# A nanobody interface on translation initiation factor SUI1

The target was translation initiation factor SUI1 from Nitratifractor, possibly a single domain of it. The site spanned helices and their neighboring loops.

Target sequence: MFEIGAKIDAGWSSDNKQKKKSKSSEDALPPEKHTLKIRLEKRRGKWVTLCSPFRLPREEKSRLLSSLKKELGCGGTFKEETLELQGKRSEELRQALKQRGFSKTN

Starting nanobody: QVQLVESGGGLVQAGGSLRLSCAASGRTYSINLMAWFRQAPGKEREFVAAVTSNGNTNYADSVKGRFTISRDNAKNTVFLQMNSLKPEDTAVYYCAADYFLLLSQARGDLAYWGQGTQVTVSS

Structure prediction before any mutation:
């Protein structure tokens, strides 16, 4: 026994799911096509290692960040296309990125 | 957005062999780690084997020497050759993958999972 007409109007939803898929995956590059610049900044007396520009979807940035933080034992975040890690970690980051297919760094 | 589809499961006599396949589709060019896990009835899911895009491998002790993991990067497909099968190998076998995990991270929580394929080893 069914209620006809009420059961399926597929895709009808009050959440705005479509906005989540708009742009990020279409701009993405494979790791080996990235050309990354690693640099250091000193902020309020503390060093930060920065790396940009990443062309990856948000999900992939999140997985990359999580994996790097675990490997390097440090805090960090992504801000737009820039990875930021606590501390002076240029060479550690360069090697960790190479292991993940990001072979072109300064 | 990666989909993983396993195949090759089935019923086999003890001492026999099976070859499992898992094809990845979708956004696959960043996948570094592919792995097999298994879960027997009433037991926790356990690690079986993993392989990286560079071809480095790791195996659970219980399958070492009997199982071989391999990978075709061009087809984004991972294989598990299972030889000398025992009744204890009976389980649902799951393919799993992650974009950026290293081999040392293979026993952790991977991002993508297949639906599983049943392997039954009878005596």
């Amino acid at each position: 026994m069914f209620e006809i007409g009420a059961k399926i109007d597929a895709g009808w939803s009050s959440d705005n799911k479509q906005k989540k898929k708009s742009k990020s995956s279409e701009d993405a590059l494979p790791p080996e096509k990235h050309t990354l610049k690693i640099r250091l900044e000193k902020r309020r007396g503390k060093w930060v290692t920065l790396c940009s520009p990443f062309r990856l979807p948000r999900e992939e940035k999140s997985r990359l960040l999580s994996s790097l933080k675990k490997e390097l034992g440090c805090g960090g975040t992504f801000k737009e296309e820039t990875l930021e890690l606590q501390g002076k970690r240029s060479e550690e980051l360069r090697q960790a990125l190479k292991q993940r297919g990001f072979s072109k760094t300064n | 957005q990666v989909q993983l589809v396993e195949s090759g499961g089935g019923l086999v006599q003890a001492g026999g062999s099976l070859r499992l396949s898992c094809a990845a589709s979708g956004r696959t060019y960043s996948i570094n780690l592919m792995a097999w896990f298994r879960q027997a009835p009433g037991k926790e899911r356990e690690f079986v084997a993993a392989v990286t895009s560079n071809g480095n491998t790791n195996y659970a002790d219980s399958v070492k020497g009997r199982f071989t993991i391999s990978r075709d990067n061009a087809k984004n497909t991972v294989f598990l050759q299972m030889n000398s099968l025992k009744p204890e190998d009976t389980a649902v076998y799951y393919c799993a993958a992650d974009y950026f995990l290293l081999l040392s991270q293979a026993r952790g929580d991977l991002a993508y999972w297949g639906q599983g394929t049943q392997v039954t080893v009878s005596s």

All structures were computed, and each change in binding reflects how a structure prediction model rated the interface, with nothing measured. Numbering runs sequentially along each chain, without an antibody scheme. Every substitution was made in the nanobody, on the running best.

## CDR3 and CDR1 across the site

In the starting model, binder Phe100 in CDR3 lay among target Leu56, Glu60, Arg63, Leu64, Arg100 and Phe102. Salt bridges joined binder Asp98 to target Arg63, and binder Arg27 in CDR1 to target Glu60.

Design 1 changed leucine 102 to asparagine and was predicted to diminish binding. The leucine had rested against target Gln99 and Arg100, and the variant could not be placed reliably. A short amide may have replaced that packing poorly in this setting.

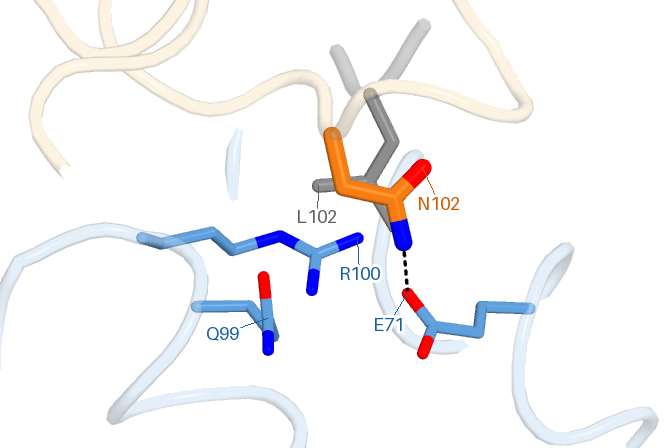
Leucine 102 (gray) to asparagine (orange), with target Glu71, Gln99 and Arg100 (blue). These views use one predicted model apiece and draw its polar contacts as dashes; the text follows the consensus of the predictions, so the two can differ.

Design 2 combined tyrosine 29 to isoleucine, tyrosine 99 to asparagine, leucine 101 to histidine and alanine 111 to tryptophan, for a large predicted loss. Binder Tyr29 had covered target Leu29, Pro30 and Pro31, while binder Tyr99 and Ala111 had met target Glu60 and Arg63, respectively. No dependable pose emerged, and no single substitution could be blamed.

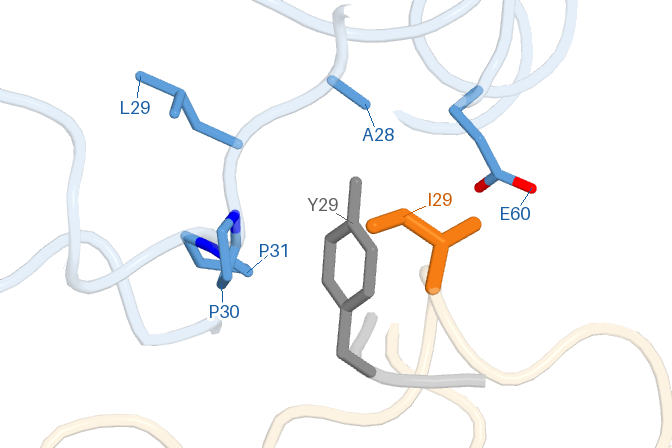
Tyrosine 29 to isoleucine, with target Leu29, Pro30, Pro31 and Glu60.

Design 3, phenylalanine 100 to methionine, aspartate 109 to threonine and leucine 110 to glutamate, was predicted to be strongly deleterious. It took the ring out of the hydrophobic patch around target Leu64 and altered two residues beside target Arg63. Either change could have mattered, but the new placement was uncertain.

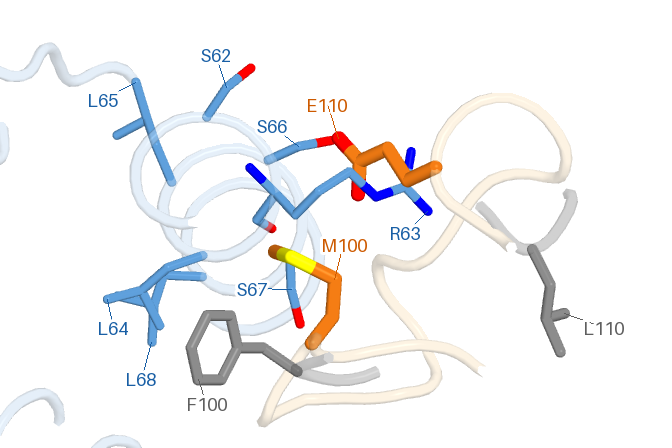
Phenylalanine 100 to methionine and leucine 110 to glutamate, overlaid on the earlier pose near target Arg63, Leu64 and Ser67.

In design 4, tyrosine 29 to phenylalanine, aspartate 98 to tyrosine, aspartate 109 to asparagine and tyrosine 112 to threonine brought a steep predicted loss. Gone were the carboxylate that paired with target Arg63 and the tyrosine that hydrogen-bonded to target Glu59. Losing these partners was a plausible cause, though there was no trustworthy pose to check. The starting nanobody remained the running best.

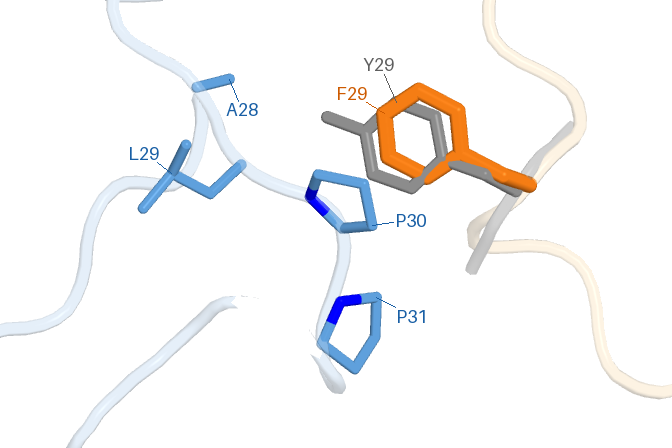
Tyrosine 29 to phenylalanine, beside target Ala28, Leu29, Pro30 and Pro31.

## CDR3 along the helix bearing target Arg63

Design 5 paired aspartate 98 to glutamate with leucine 110 to tyrosine and was predicted to boost binding. Longer by one methylene, binder Glu98 kept the salt bridge to target Arg63 and also packed against it, as binder Tyr99 now did. Binder Tyr110 made no lasting contact, and binder Tyr29 and Gln105 gave up some of theirs. The contacts pointed to the glutamate's reach, although it was not tested alone. Both substitutions were carried forward.

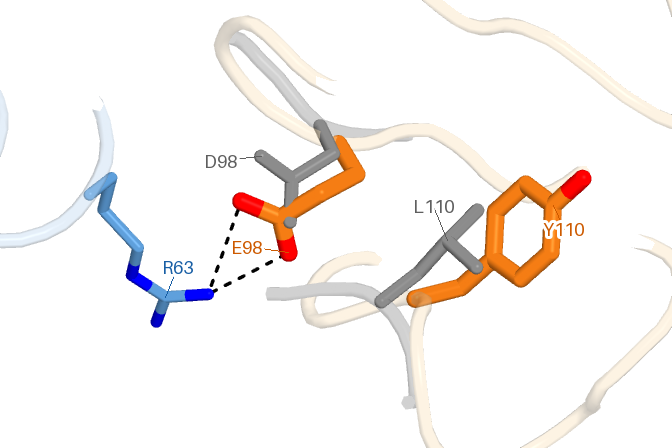
Aspartate 98 to glutamate and leucine 110 to tyrosine, with target Arg63.

Design 6, leucine 101 to glycine, gave a predicted gain and became the running best. The leucine had only grazed target Ser67, and glycine made no consistent contact. The contacts did not explain the gain, though glycine may have let the loop bend more easily.

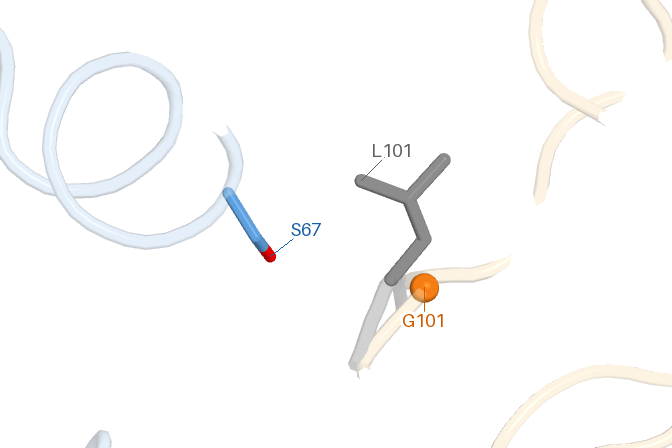
Leucine 101 to glycine, next to target Ser67.

Design 7 carried leucine 33 to isoleucine, asparagine 54 to arginine, tyrosine 99 to leucine and leucine 102 to isoleucine, and was set aside as a predicted loss. Binder Leu99 preserved the tyrosine's contacts, and binder Ile33 stayed off the target. Binder Ile102 still met target Glu71 but lost target Arg100, while the new CDR2 arginine brushed target Lys98. Lost packing or neighboring positive charges may have contributed.

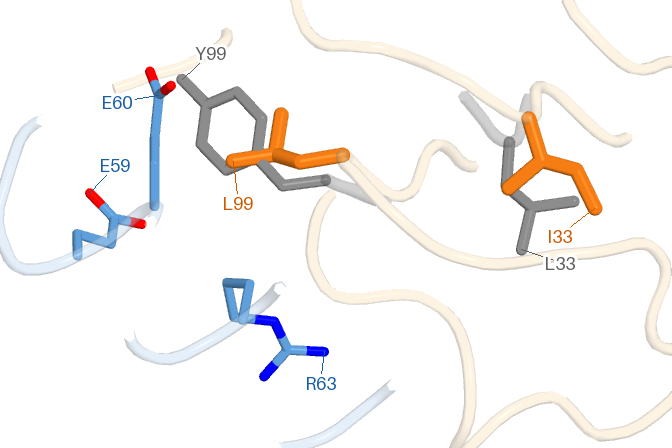
Tyrosine 99 to leucine and leucine 33 to isoleucine, with target Glu59, Glu60 and Arg63.

Changing tyrosine 112 to glutamine in design 8 was predicted to be deleterious. The hydrogen bond to target Glu59 disappeared, perhaps because glutamine could not reach as far. A new bond from binder Arg27 to the backbone of target Leu29 apparently did not compensate, and the tyrosine stayed.

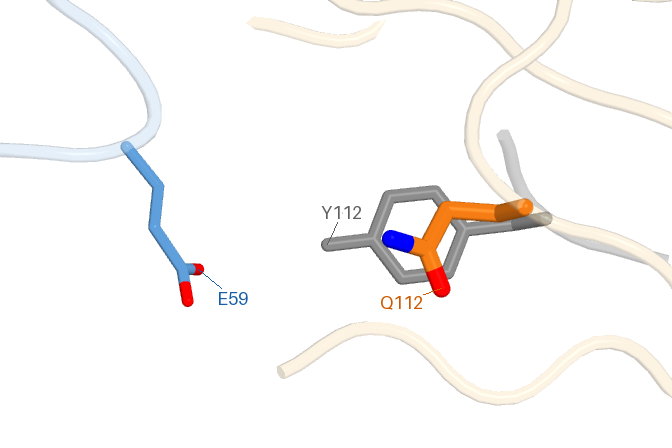
Tyrosine 112 to glutamine, with target Glu59.

## The CDR3 tip and the hydrophobic patch

Design 9 tried leucine 102 to asparagine on the current running best, with a predicted loss. Packing against target Glu71 and Arg100 gave way to a hydrogen bond with that glutamate. Binder Gln105 gained contacts with target Ser67, but binder Asp109 lost its salt bridge to target Lys70. The exchange seemed unfavorable here and was not kept.

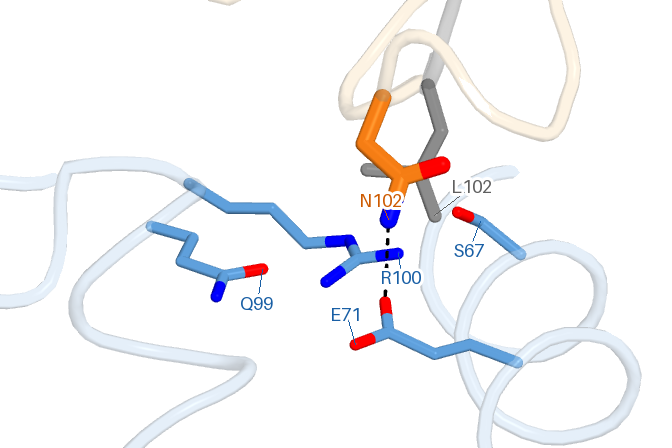
Leucine 102 to asparagine, among target Ser67, Glu71, Gln99 and Arg100.

Design 10 joined tyrosine 29 to phenylalanine, phenylalanine 100 to leucine and leucine 102 to asparagine, and was predicted to be beneficial. The pose shifted. Binder Leu100 held target Leu56, Leu64 and Phe102 without pressing on the charged target Glu60, binder Phe29 kept target Pro30, and binder Asn102 bonded to target Glu71. Binder Asn32, Asn56 and Ala111 picked up target Arg100, Gln99 and Arg63, respectively, while some other contacts lapsed. All three substitutions were kept, including an asparagine that had twice been a predicted loss alone. Its companions may have changed its setting or simply outweighed its cost.

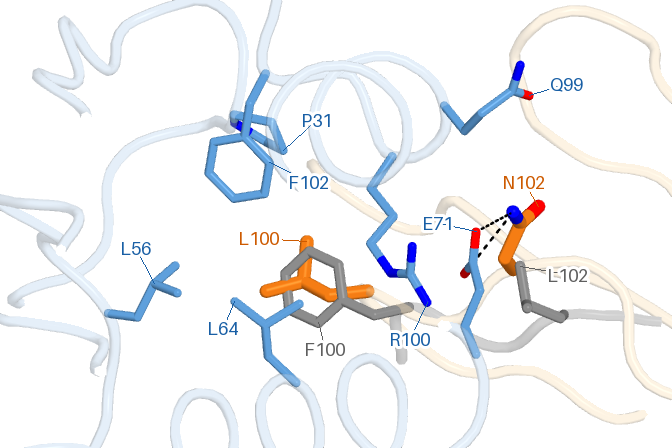
Phenylalanine 100 to leucine and leucine 102 to asparagine, with target Leu56, Leu64, Glu71 and Phe102.

Leucine 100 to tyrosine, in design 11, was predicted to diminish binding sharply. Tyrosine reached the same hydrophobic residues and added a hydrogen bond to target Glu60, so the contacts alone did not account for the result. Since phenylalanine had been accommodated earlier, the cost may have come from burying a hydroxyl or fitting a ring into the shifted pose. Leucine was retained.

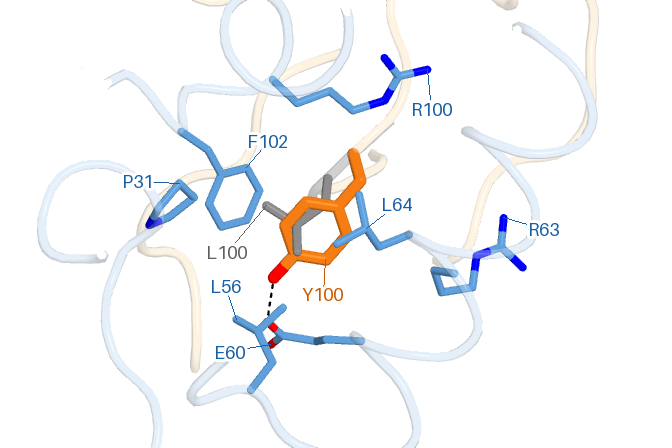
Leucine 100 to tyrosine, among target Leu56, Glu60, Leu64 and Phe102.

Design 12 took asparagine 102 to serine, a predicted loss that was not carried forward. Serine kept the hydrogen bond to target Glu71 and added one to target Arg100, leaving no evident explanation in the contacts.

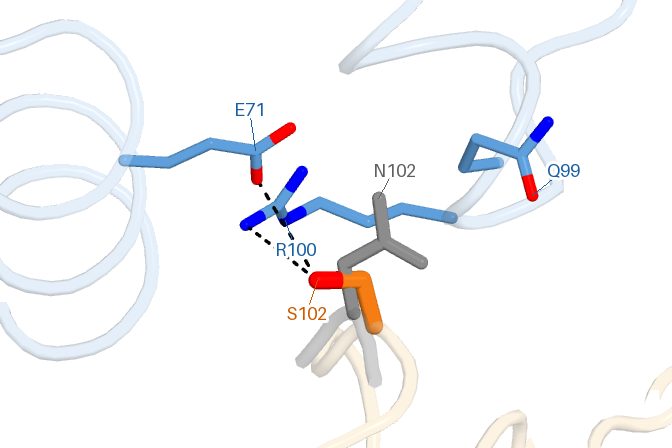
Asparagine 102 to serine, with target Glu71, Gln99 and Arg100.

With glycine 101 to glutamine, design 13 produced a large predicted loss. Glycine had sat just within reach of target Ser67 and Arg100, and the variant found no convincing pose. Together with design 6, this suggested that the loop needed glycine's small size or backbone freedom. The running best was unchanged.

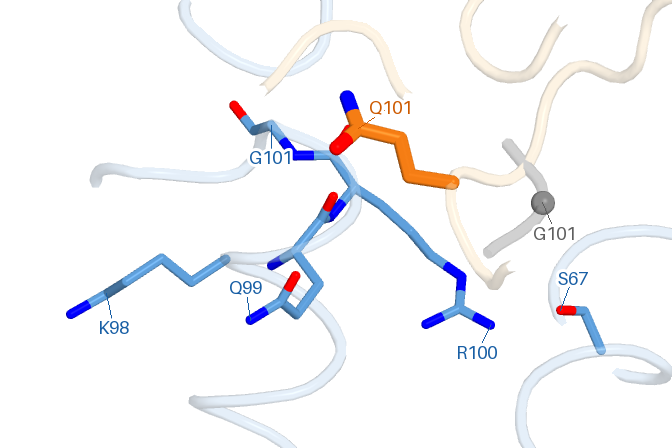
Glycine 101 to glutamine, overlaid on the earlier pose near target Ser67, Gln99 and Arg100.

## CDR1 and the surroundings of target Glu60 and Arg63

Design 14 made phenylalanine 29 to tyrosine, tyrosine 99 to leucine and tyrosine 110 to leucine, and was predicted to be highly deleterious. Binder Phe29 had leaned on target Pro30 and binder Tyr99 on target Glu60, while binder Tyr110 had skimmed target Arg63. Two substitutions restored starting residues, yet the complex could not be modelled with confidence. The cause was unresolved, and the set was dropped.

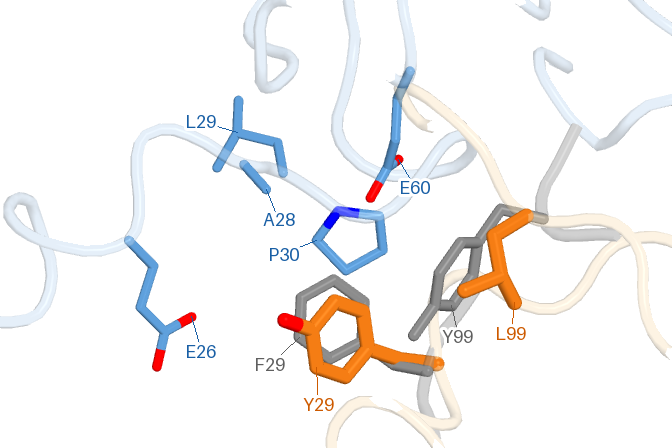
Phenylalanine 29 to tyrosine and tyrosine 99 to leucine, overlaid on the earlier pose near target Leu29, Pro30 and Glu60.

In design 15, phenylalanine 29 to leucine, tyrosine 99 to glutamine and glycine 101 to leucine gave a severe predicted loss and were discarded. The rings facing target Pro30 and Glu60 were gone, and the pose was unreliable. A side chain at binder position 101 was a likely contributor, given designs 6 and 13, but was not isolated here.

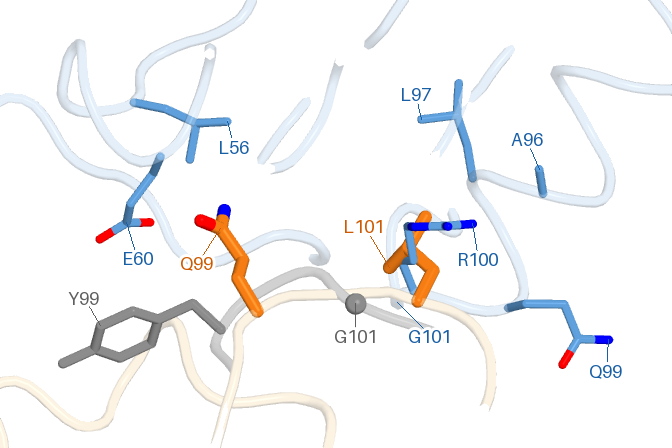
Tyrosine 99 to glutamine and glycine 101 to leucine, overlaid on the earlier pose near target Leu56, Glu60, Gln99 and Arg100.

Design 16, arginine 27 to tyrosine, was predicted to boost binding and became the running best. The salt bridge to target Glu60 gave way to a glancing contact, while binder Phe29 gained packing against target Leu29. Better seating of CDR1 may have been worth more than the ion pair, whose charges water could also satisfy.

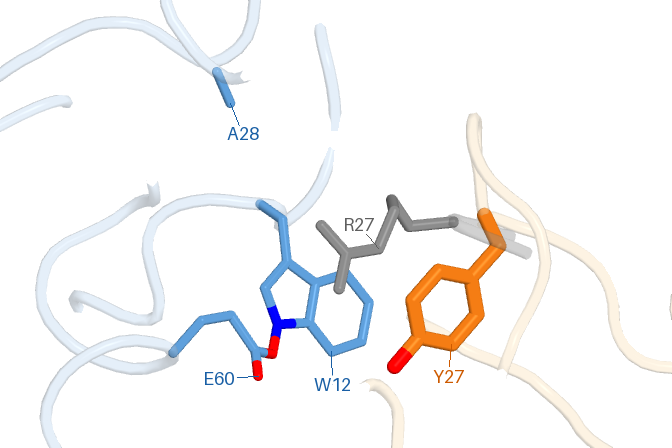
Arginine 27 to tyrosine, with target Trp12, Ala28 and Glu60.

Design 17 combined serine 30 to valine, asparagine 54 to leucine, tyrosine 99 to leucine and glycine 108 to aspartate, for a predicted gain. In CDR2, Leu54 packed against target Gln99, which the asparagine had scarcely reached. Binder Leu99 kept the contact with target Glu60, while binder Val30 and Asp108 had little or no contact. The new nonpolar packing was the most visible explanation, but the gain belonged to the group, and all four were kept.

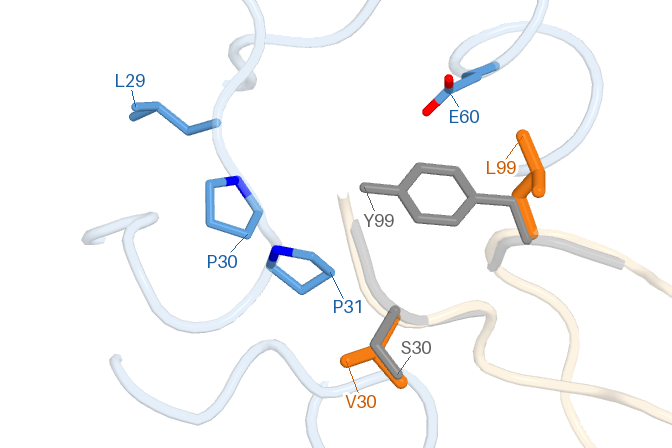
Tyrosine 99 to leucine and serine 30 to valine, with target Leu29, Pro30, Pro31 and Glu60.

Phenylalanine 29 to tryptophan, glutamate 98 to tyrosine and aspartate 109 to glutamine, in design 18, were predicted to diminish binding greatly. Tryptophan covered target Ala28, Leu29 and Pro30 as phenylalanine had. Binder Tyr98 and Gln109 still touched target Arg63 and Lys70, respectively, but both salt bridges were gone. Neutral contacts seemed a poor replacement for charge pairing, and none of the three was kept.

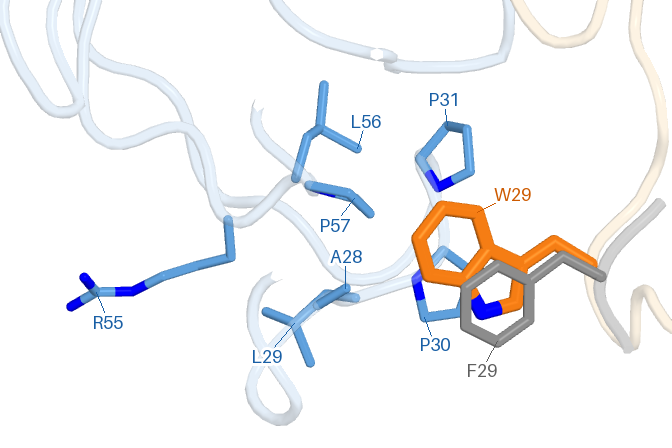
Phenylalanine 29 to tryptophan, beside target Ala28, Leu29, Pro30 and Pro31.

Design 19, glutamate 98 to threonine with leucine 99 to glycine, was a large predicted loss. It removed the carboxylate facing target Arg63 and the side chain resting on target Glu60, and left no credible pose. Either removal could have loosened this stretch of CDR3 from the helix.

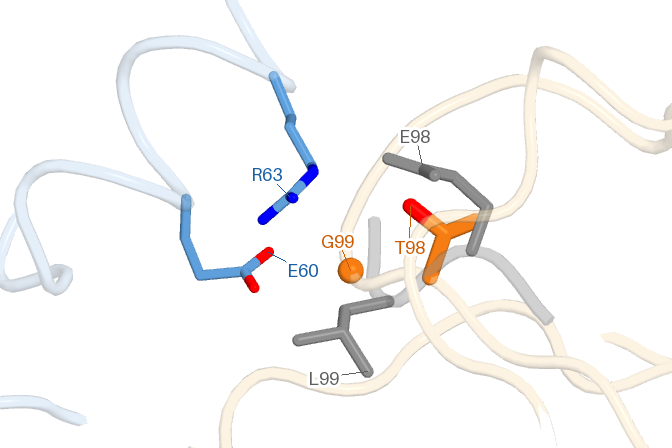
Leucine 99 to glycine and glutamate 98 to threonine, with target Glu60 and Arg63.

## The whole interface

Design 17 was the best overall, with a large predicted gain over the start and a confidently modelled interface. It carried the new residues Tyr27, Phe29, Val30, Leu54, Glu98, Leu99, Leu100, Gly101, Asn102, Asp108 and Tyr110.

Final nanobody: QVQLVESGGGLVQAGGSLRLSCAASGYTFVINLMAWFRQAPGKEREFVAAVTSLGNTNYADSVKGRFTISRDNAKNTVFLQMNSLKPEDTAVYYCAAELLGNLSQARDDYAYWGQGTQVTVSS

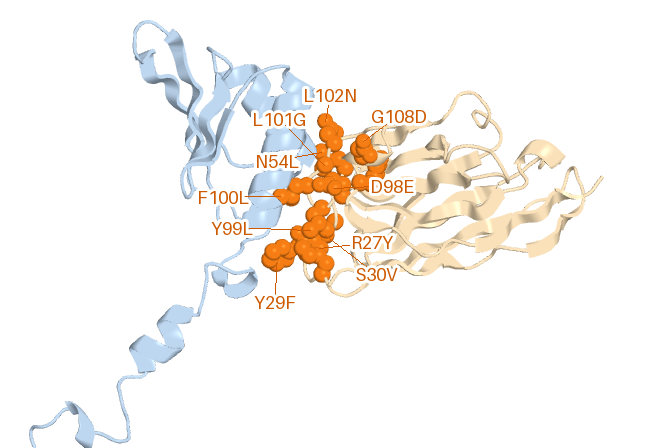
The final complex, with the target in pale blue, the binder in pale orange and side chains that differ from the start as orange spheres.

The predictions favored a CDR3 with a nonpolar anchor and acidic partners for the target's basic residues. Binder Leu100 sat against target Pro31, Leu56, Leu64 and Phe102, flanked by glycine at binder position 101 and by binder Leu99 on target Glu60. Binder Glu98 and Asp109 paired with target Arg63 and Lys70, and binder Ala111 also lay against that arginine. Around this core, binder Phe29 covered target Ala28 to Pro30, binder Leu54 and Asn56 gave target Gln99 packing and a hydrogen bond, and binder Asn32 engaged target Gln99 and Arg100.

The predictions disfavored tyrosine at binder position 100 and larger residues in place of Gly101. Every design that removed the acid at binder position 98 or 109 was a large predicted loss, though always alongside other substitutions. Binder Leu99 and Asn102 appeared in both predicted gains and losses, so they were best judged with their neighbors, and an extra hydrogen bond alone was no assurance of a predicted gain.